Scientist: What surface does this nanobody cover on its target, the pyrimidine/purine nucleoside phosphorylase from Enterobacteriaceae? Both chains are numbered sequentially, without antibody numbering.

The target is MSELFEFDSTHIFFDGKVVLRDFYQNKTKVTMGFMATGEFKWLADKTERFIILSGCAYFILGDDIFSALKNSEITIPEGTVFTVKVSEPIDYRCYYG

The starting binder is QVQLVESGGGSVQAGGSLRLSCAASGVTSSIRRMGWFRQAPGKQREFVAAIMIGSGRTYYADSVKGRFTITRDNAKNTMYLQMDSLKPEDTAVYYCNAYLYLPNQGLLEYWGQGTQVTVSS

Predicted complex (target, then binder):
Amino acid sequence: MSELFEFDSTHIFFDGKVVLRDFYQNKTKVTMGFMATGEFKWLADKTERFIILSGCAYFILGDDIFSALKNSEITIPEGTVFTVKVSEPIDYRCYYG
Amino acid sequence: QVQLVESGGGSVQAGGSLRLSCAASGVTSSIRRMGWFRQAPGKQREFVAAIMIGSGRTYYADSVKGRFTITRDNAKNTMYLQMDSLKPEDTAVYYCNAYLYLPNQGLLEYWGQGTQVTVSS
């Protein structure tokens, strides 16, 4: 018996440079995200765990800078304002909570 | 557009208390975090406190923990900062701050015009 995946929403920011698709899996929110080259500022409403699938970026959390490329995992604590500087377009999964 | 209006600033002697208010108006449903920053003359603006709109979780700078309490009234779109056991080093202009998301614009940051708090010894 196959399981059906349900998309909940698609969010488009910065004239299409950032595309987020959210869905729930076992009541856990998952985002499948794309960010083109650029610099993008975010606020973590919940703790966010990024898993980078492709591309290259830097995650900037206050004074801390983290390199992110394929298979990098980056955790952003709730309440953090952070910046993603994308040098090569990234695809990623993001888990919350 | 979001507008933030602070009130409740003033002068008080050390050991005293003040309560600041920040009323938000406009497209307030998109606000994700509200908070307070302060700036003393000749110093950089510094974080004081914040509250996450969704979870209600609060955050405080070490210098104010145990003395300041941030709360909000969702029905009135108003955030408060209760400041107790005030010290002369708390003297600053206090700014209300909000972060919100708008479609196609990402994370936006809004500031009030500030309210003066003066603590005399």

Colleague: It covers a patch of strands and loops. The target's strand residues K41, W42, L43 and V81 face the binder's CDR3, with the stretch from I12 to G16 alongside. Target loop residues D45 and E78 offer negative charges to CDR1 and CDR2. Every structure and binding change here is computed, not measured.

Scientist: If R33N and Y59H go into the binder, is the complex more or less stable?

Colleague: Less stable, by prediction. In CDR1, N33 still rests against target L43 but loses arginine's hydrogen bond to the G79 backbone. In CDR2, H59 gives up tyrosine's bond to the E78 backbone and its contact with G79. Both shorter side chains probably lack reach, and a new contact between binder Y101 and target F13 does not compensate. The starting design remains the parent sequence, the best so far.

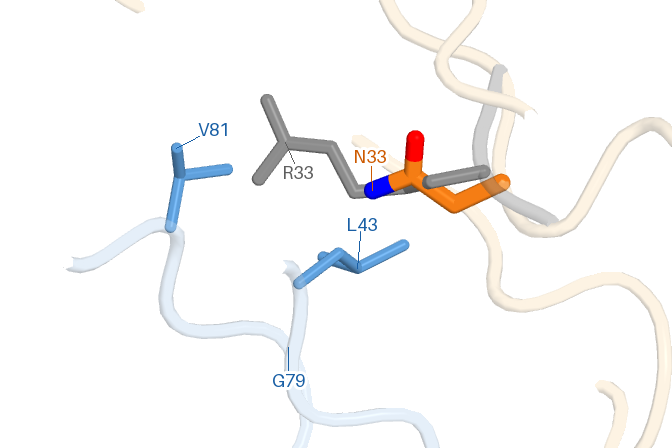
R33N near target L43, G79 and V81, with the old side chain gray, the new one orange and target residues blue. These views use one predicted model apiece and draw its polar contacts as dashes; the text counts only contacts that most of the models share.

Scientist: Should the variant with R33Y and Y101M bind worse than the parent sequence?

Colleague: Yes, far worse in the prediction, with no reliable placement on the target. Besides replacing R33, it removes the CDR3 tyrosine that lies against target W42 and hydrogen-bonds to the L43 backbone. Methionine has neither ring nor hydroxyl, though either substitution could be responsible.

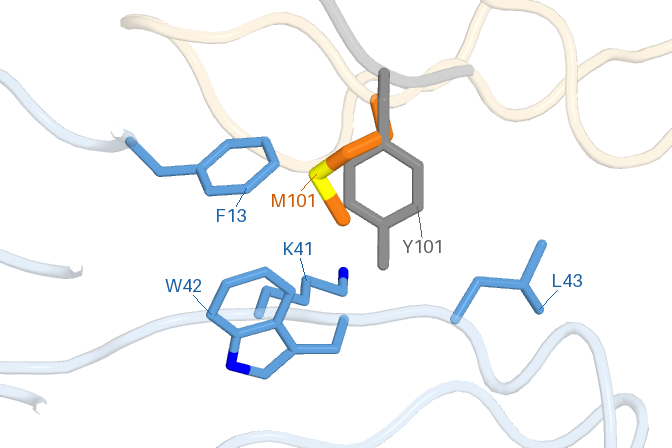
Y101M beside target F13, K41, W42 and L43.

Scientist: Is it a worse binder after R33I and M52N?

Colleague: Yes, it is predicted to bind far worse, and its position is uncertain. Isoleucine cannot make R33's side-chain hydrogen bond. M52 in CDR2 spreads across target L43, D45 and G79, a surface that short, polar asparagine probably covers poorly.

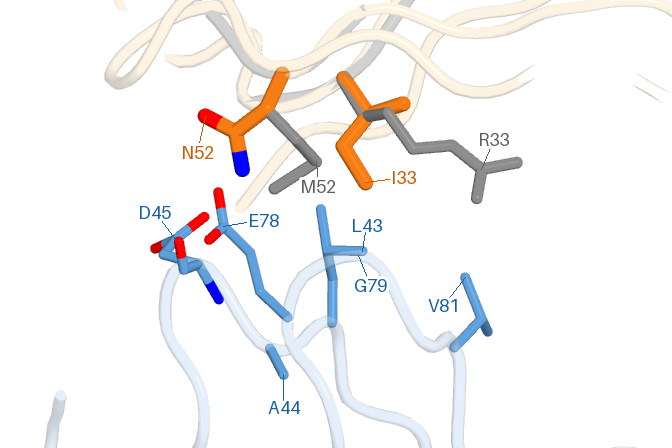
M52N and R33I, laid onto the parent's pose, with target L43, A44, D45, E78, G79 and V81.

Scientist: Are R32K, R57K, N104G and L107G together favourable for binding?

Colleague: No, they are predicted to be strongly unfavourable, leaving no dependable docking. Binder R32 and R57 form salt bridges with target D45 and E78, and lysine at least keeps the charge. N104 only grazes the target, whereas L107 in CDR3 sits against K41, W42 and L43. Losing that leucine is a plausible cause, and two glycines may also loosen the loop.

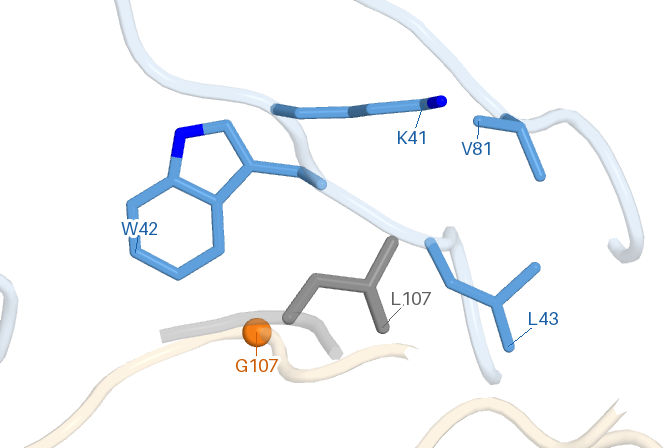
L107G near target K41, W42, L43 and V81.

Scientist: Would G106A with L107I make binding worse or better?

Colleague: Worse, as modelled. A106 gains contact with target F14 and W42, and I107 keeps leucine's partners. Elsewhere, binder M52 loses target L43, while R32 and Y101 add contacts. These shifts do not clearly explain the decline.

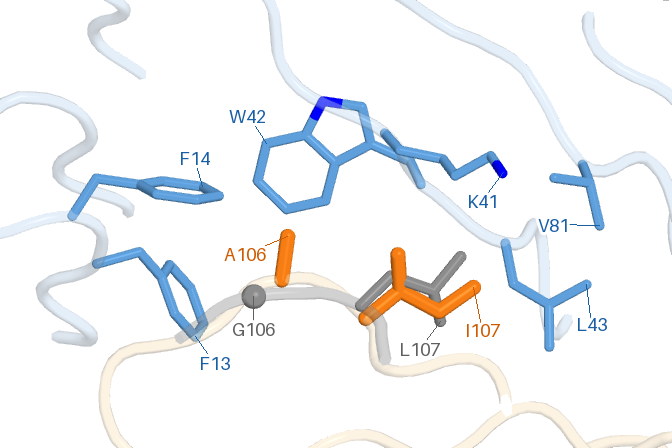
L107I and G106A with target F13, F14, K41, W42, L43 and V81.

Scientist: What is the expected effect of N104L and Q105F?

Colleague: They are expected to enhance binding, and this becomes the parent sequence. Where N104 merely brushed the target, L104 rests against I12, and its backbone hydrogen-bonds with those of I12, F14 and D15. F105, like the glutamine before it, hardly meets F14. I infer that a hydrophobic side chain at 104 helps seat CDR3 for backbone pairing, although the pair shares the credit.

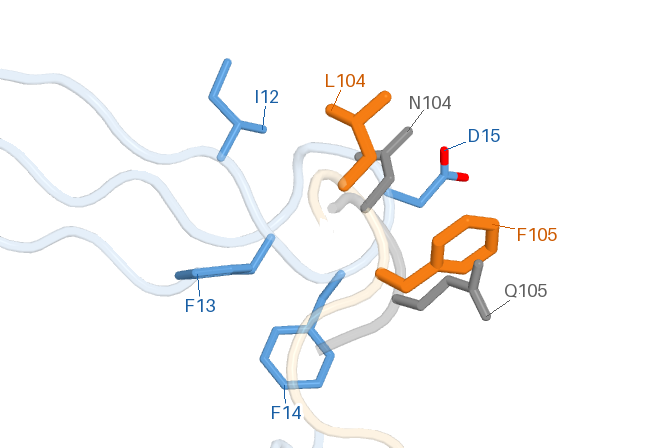
N104L and Q105F along target I12, F13, F14 and D15.

Scientist: With R32E, Y59V, P103N and L107I, is the complex more or less stable?

Colleague: Far less stable by computation, with no trustworthy arrangement. E32 replaces a salt bridge to target D45 with a like charge, which could repel. V59 cannot make tyrosine's hydrogen bond, replacing P103 near target I12 may relax CDR3, and I107 reshapes a hydrophobic contact. Their effects cannot be separated.

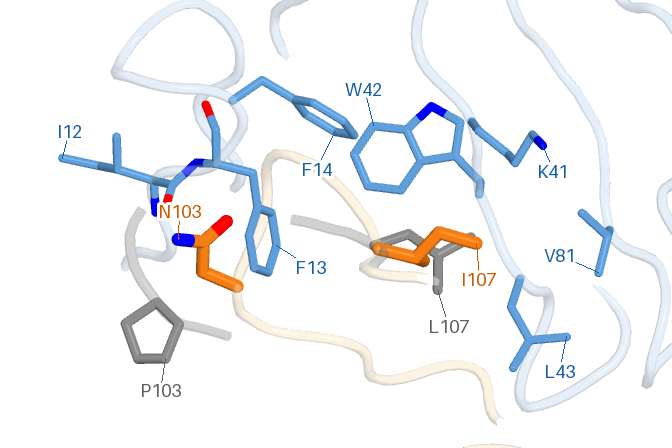
L107I and P103N, laid onto the parent's pose, with target I12, F13, F14, K41, W42, L43 and V81.

Scientist: Should the L104F variant bind worse than the parent sequence?

Colleague: No, it is predicted to bind better, and it is carried forward. F104 preserves the backbone bonds and the contact with target I12, and now also lies against D15. Binder Y101 gains packing with target L43. This substitution stands alone, so the gain belongs to phenylalanine, probably because its broad ring covers more of the surface.

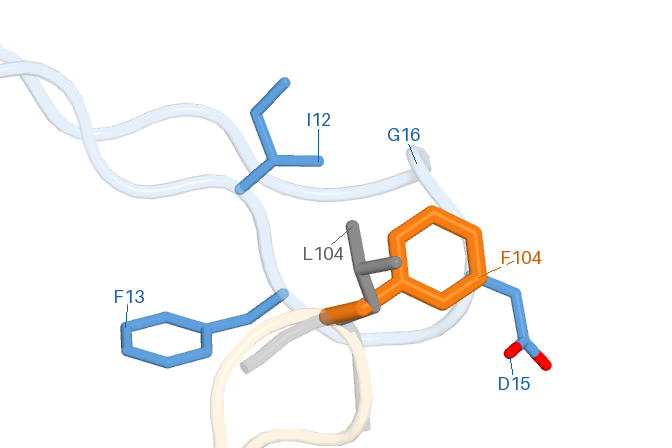
L104F beside target I12, F13, D15 and G16.

Scientist: Is it a worse binder after G54R and F105V?

Colleague: No, predicted binding improves, and both enter the parent sequence. G54 in CDR2 had no lasting contact, whereas R54 forms a salt bridge with target D45. V105 makes a backbone hydrogen bond with F14, which phenylalanine only skimmed. Valine favours an extended backbone, which may suit this pairing, but either substitution could supply the gain.

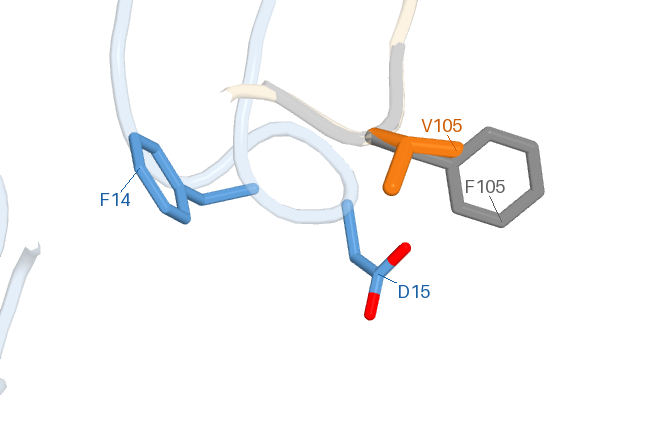
F105V next to target F14 and D15.

Scientist: Is S55Y a favourable change?

Colleague: No, it is computed to be unfavourable. Serine in CDR2 hydrogen-bonds to target E78. Tyrosine leans on K46 instead, and binder M52 also loses contact with E78. The ring seems too long to put its hydroxyl where serine's was.

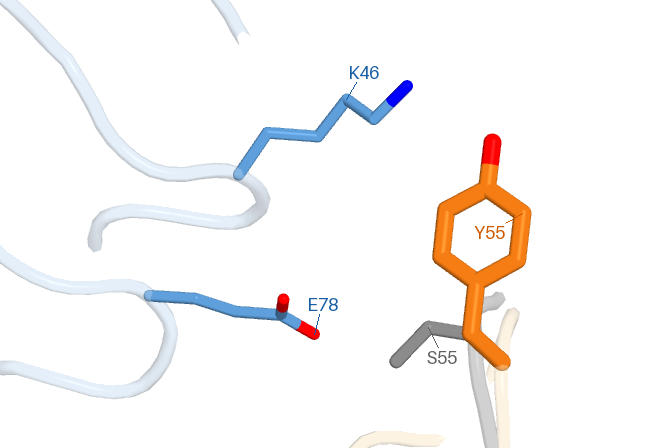
S55Y with target K46 and E78.

Scientist: Would V105W with L107E make binding worse or better?

Colleague: Far worse, in a prediction that cannot settle where the binder sits. Bulky tryptophan may disturb the backbone pairing with target F14. Glutamate could in principle pair with K41, but it also brings charge against hydrophobic W42 and L43, where leucine fits.

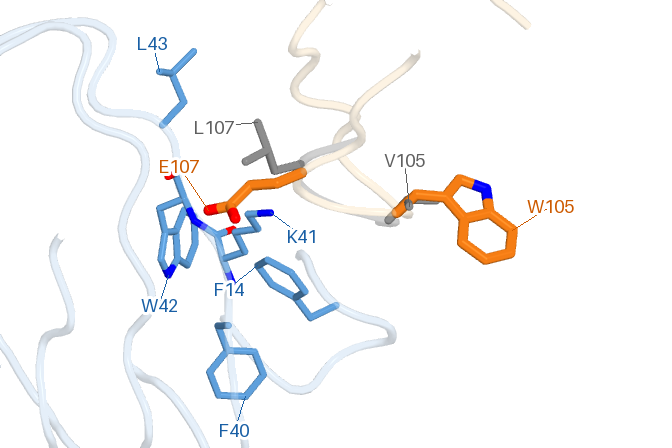
L107E and V105W, laid onto the parent's pose, with target F14, F40, K41, W42 and L43.

Scientist: What is the expected effect of Y101E?

Colleague: It is expected to diminish binding greatly, and no convincing complex emerges. In the parent sequence, Y101 nestles against target F13, W42 and L43 and hydrogen-bonds to the L43 backbone. This substitution alone causes the drop, presumably by trading an aromatic ring for a charge in hydrophobic surroundings.

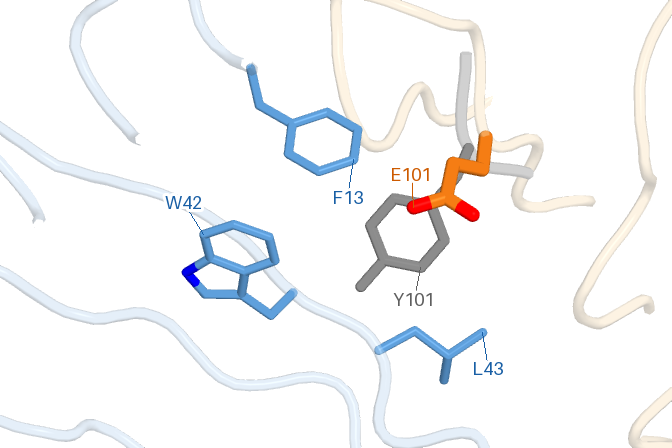
Y101E among target F13, W42 and L43.

Scientist: With R54K and Y99S, is the complex more or less stable?

Colleague: Far less stable, as predicted. K54 keeps the charge but loses the salt bridge to target D45, perhaps because it needs arginine's reach. In CDR3, Y99 covers target V81, while serine scarcely reaches V81 or L43. A few new contacts elsewhere do not make up for these losses.

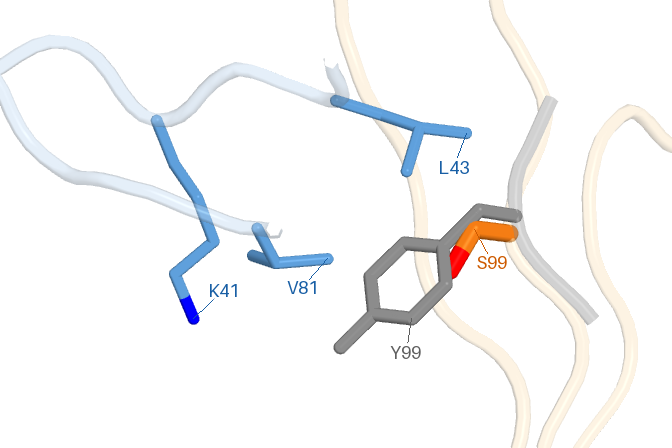
Y99S near target K41, L43 and V81.

Scientist: Should the variant with Y101E and L107G bind worse than the parent sequence?

Colleague: Yes, far worse by prediction, with an unresolved binding position. It strips away two side chains that cover target W42 and L43. Since Y101E is so damaging alone, this says little about G107.

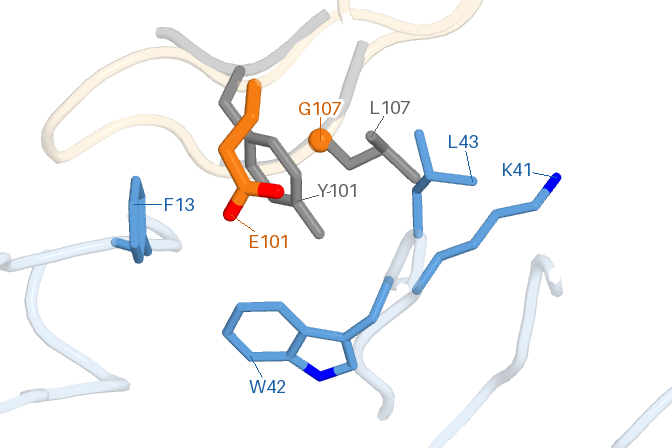
Y101E and L107G, laid onto the parent's pose, with target F13, K41, W42 and L43.

Scientist: Is it a worse binder after F104G and V105Q?

Colleague: Yes, modelled binding is far worse. G104 only brushes target F13 and F14, and Q105 only F13. The backbone bonds to I12, F14 and D15 vanish, along with the ring's packing. Both new residues still have the backbone atoms for those bonds, so the side chains apparently help hold the loop in place.

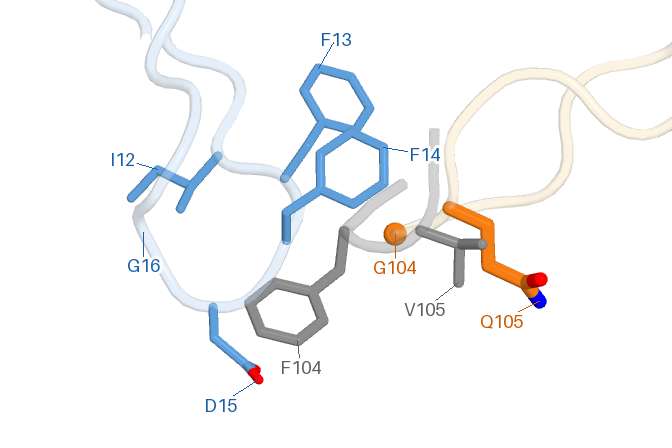
F104G and V105Q along target I12, F13, F14, D15 and G16.

Scientist: Are R32K, Y59I, Y99F and L102R together favourable?

Colleague: Yes, they are predicted to be favourable, and all join the parent sequence. K32 gives up the salt bridge to target D45. I59 stays against G79 but loses the bond to the E78 backbone. F99 still covers V81, and R102 in CDR3 just grazes F13, as leucine did. Binder R54 now meets target K46, a like charge. The contacts do not explain the gain, but they show that those polar links from 32 and 59 are dispensable here.

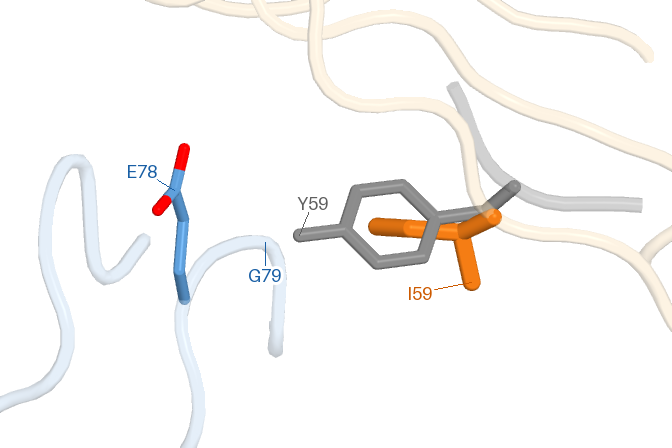
Y59I beside target E78 and G79.

Scientist: Would R57Q with G106N make binding worse or better?

Colleague: Far worse, according to the prediction. Q57 touches target E78 as arginine does in the parent sequence, though without the positive charge. N106 gains contact with F14 and a hydrogen bond to the K41 backbone, but binder F104 loses its backbone bonds to F14 and D15 and its packing against D15. A side chain at 106 may nudge the loop out of register, although R57Q could contribute.

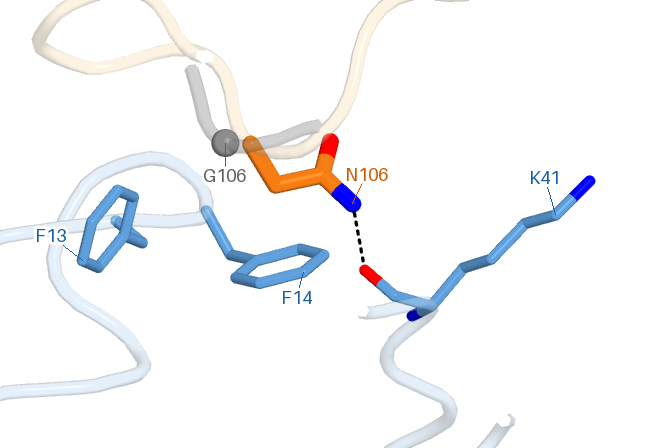
G106N near target F13, F14 and K41.

Scientist: Which design is best overall?

Colleague: The one carrying R32K, G54R, Y59I, Y99F, L102R, N104F and Q105V. It is predicted to bind far better than the starting design, with a confidently modelled interface.

Its sequence is QVQLVESGGGSVQAGGSLRLSCAASGVTSSIKRMGWFRQAPGKQREFVAAIMIRSGRTIYADSVKGRFTITRDNAKNTMYLQMDSLKPEDTAVYYCNAFLYRPFVGLLEYWGQGTQVTVSS

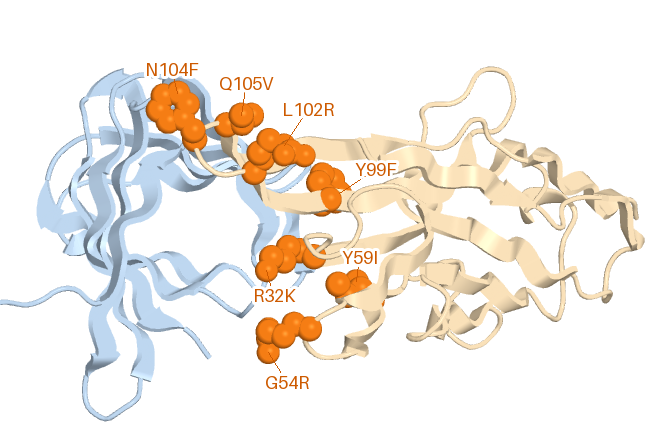
The whole final complex, with the target pale blue, the binder pale orange and side chains that differ from the start as orange spheres.

Scientist: So what does this target want from a binder?

Colleague: The predictions favour hydrophobic cover from CDR3: tyrosine at binder position 101 against target F13, W42 and L43, leucine at 107 against K41, W42 and L43, and an aromatic ring at 99 over V81. They favour phenylalanine at 104 and valine at 105, with their backbones paired to the target's I12, F14 and D15.

Around the acidic loops, they favour binder R54 bridging to target D45 and E78, a small hydroxyl at 55 for E78, and keeping R33, M52 and R57. In the final model, binder E109 also pairs with target K41.

They disfavour glutamate at 101 and tyrosine at 55, each tested alone. From combined substitutions, and so less certainly, they argue against acids at 32 or 107, glycine at 104 or 107, serine at 99, and adding a side chain at 106, where new contacts come with weaker predicted binding.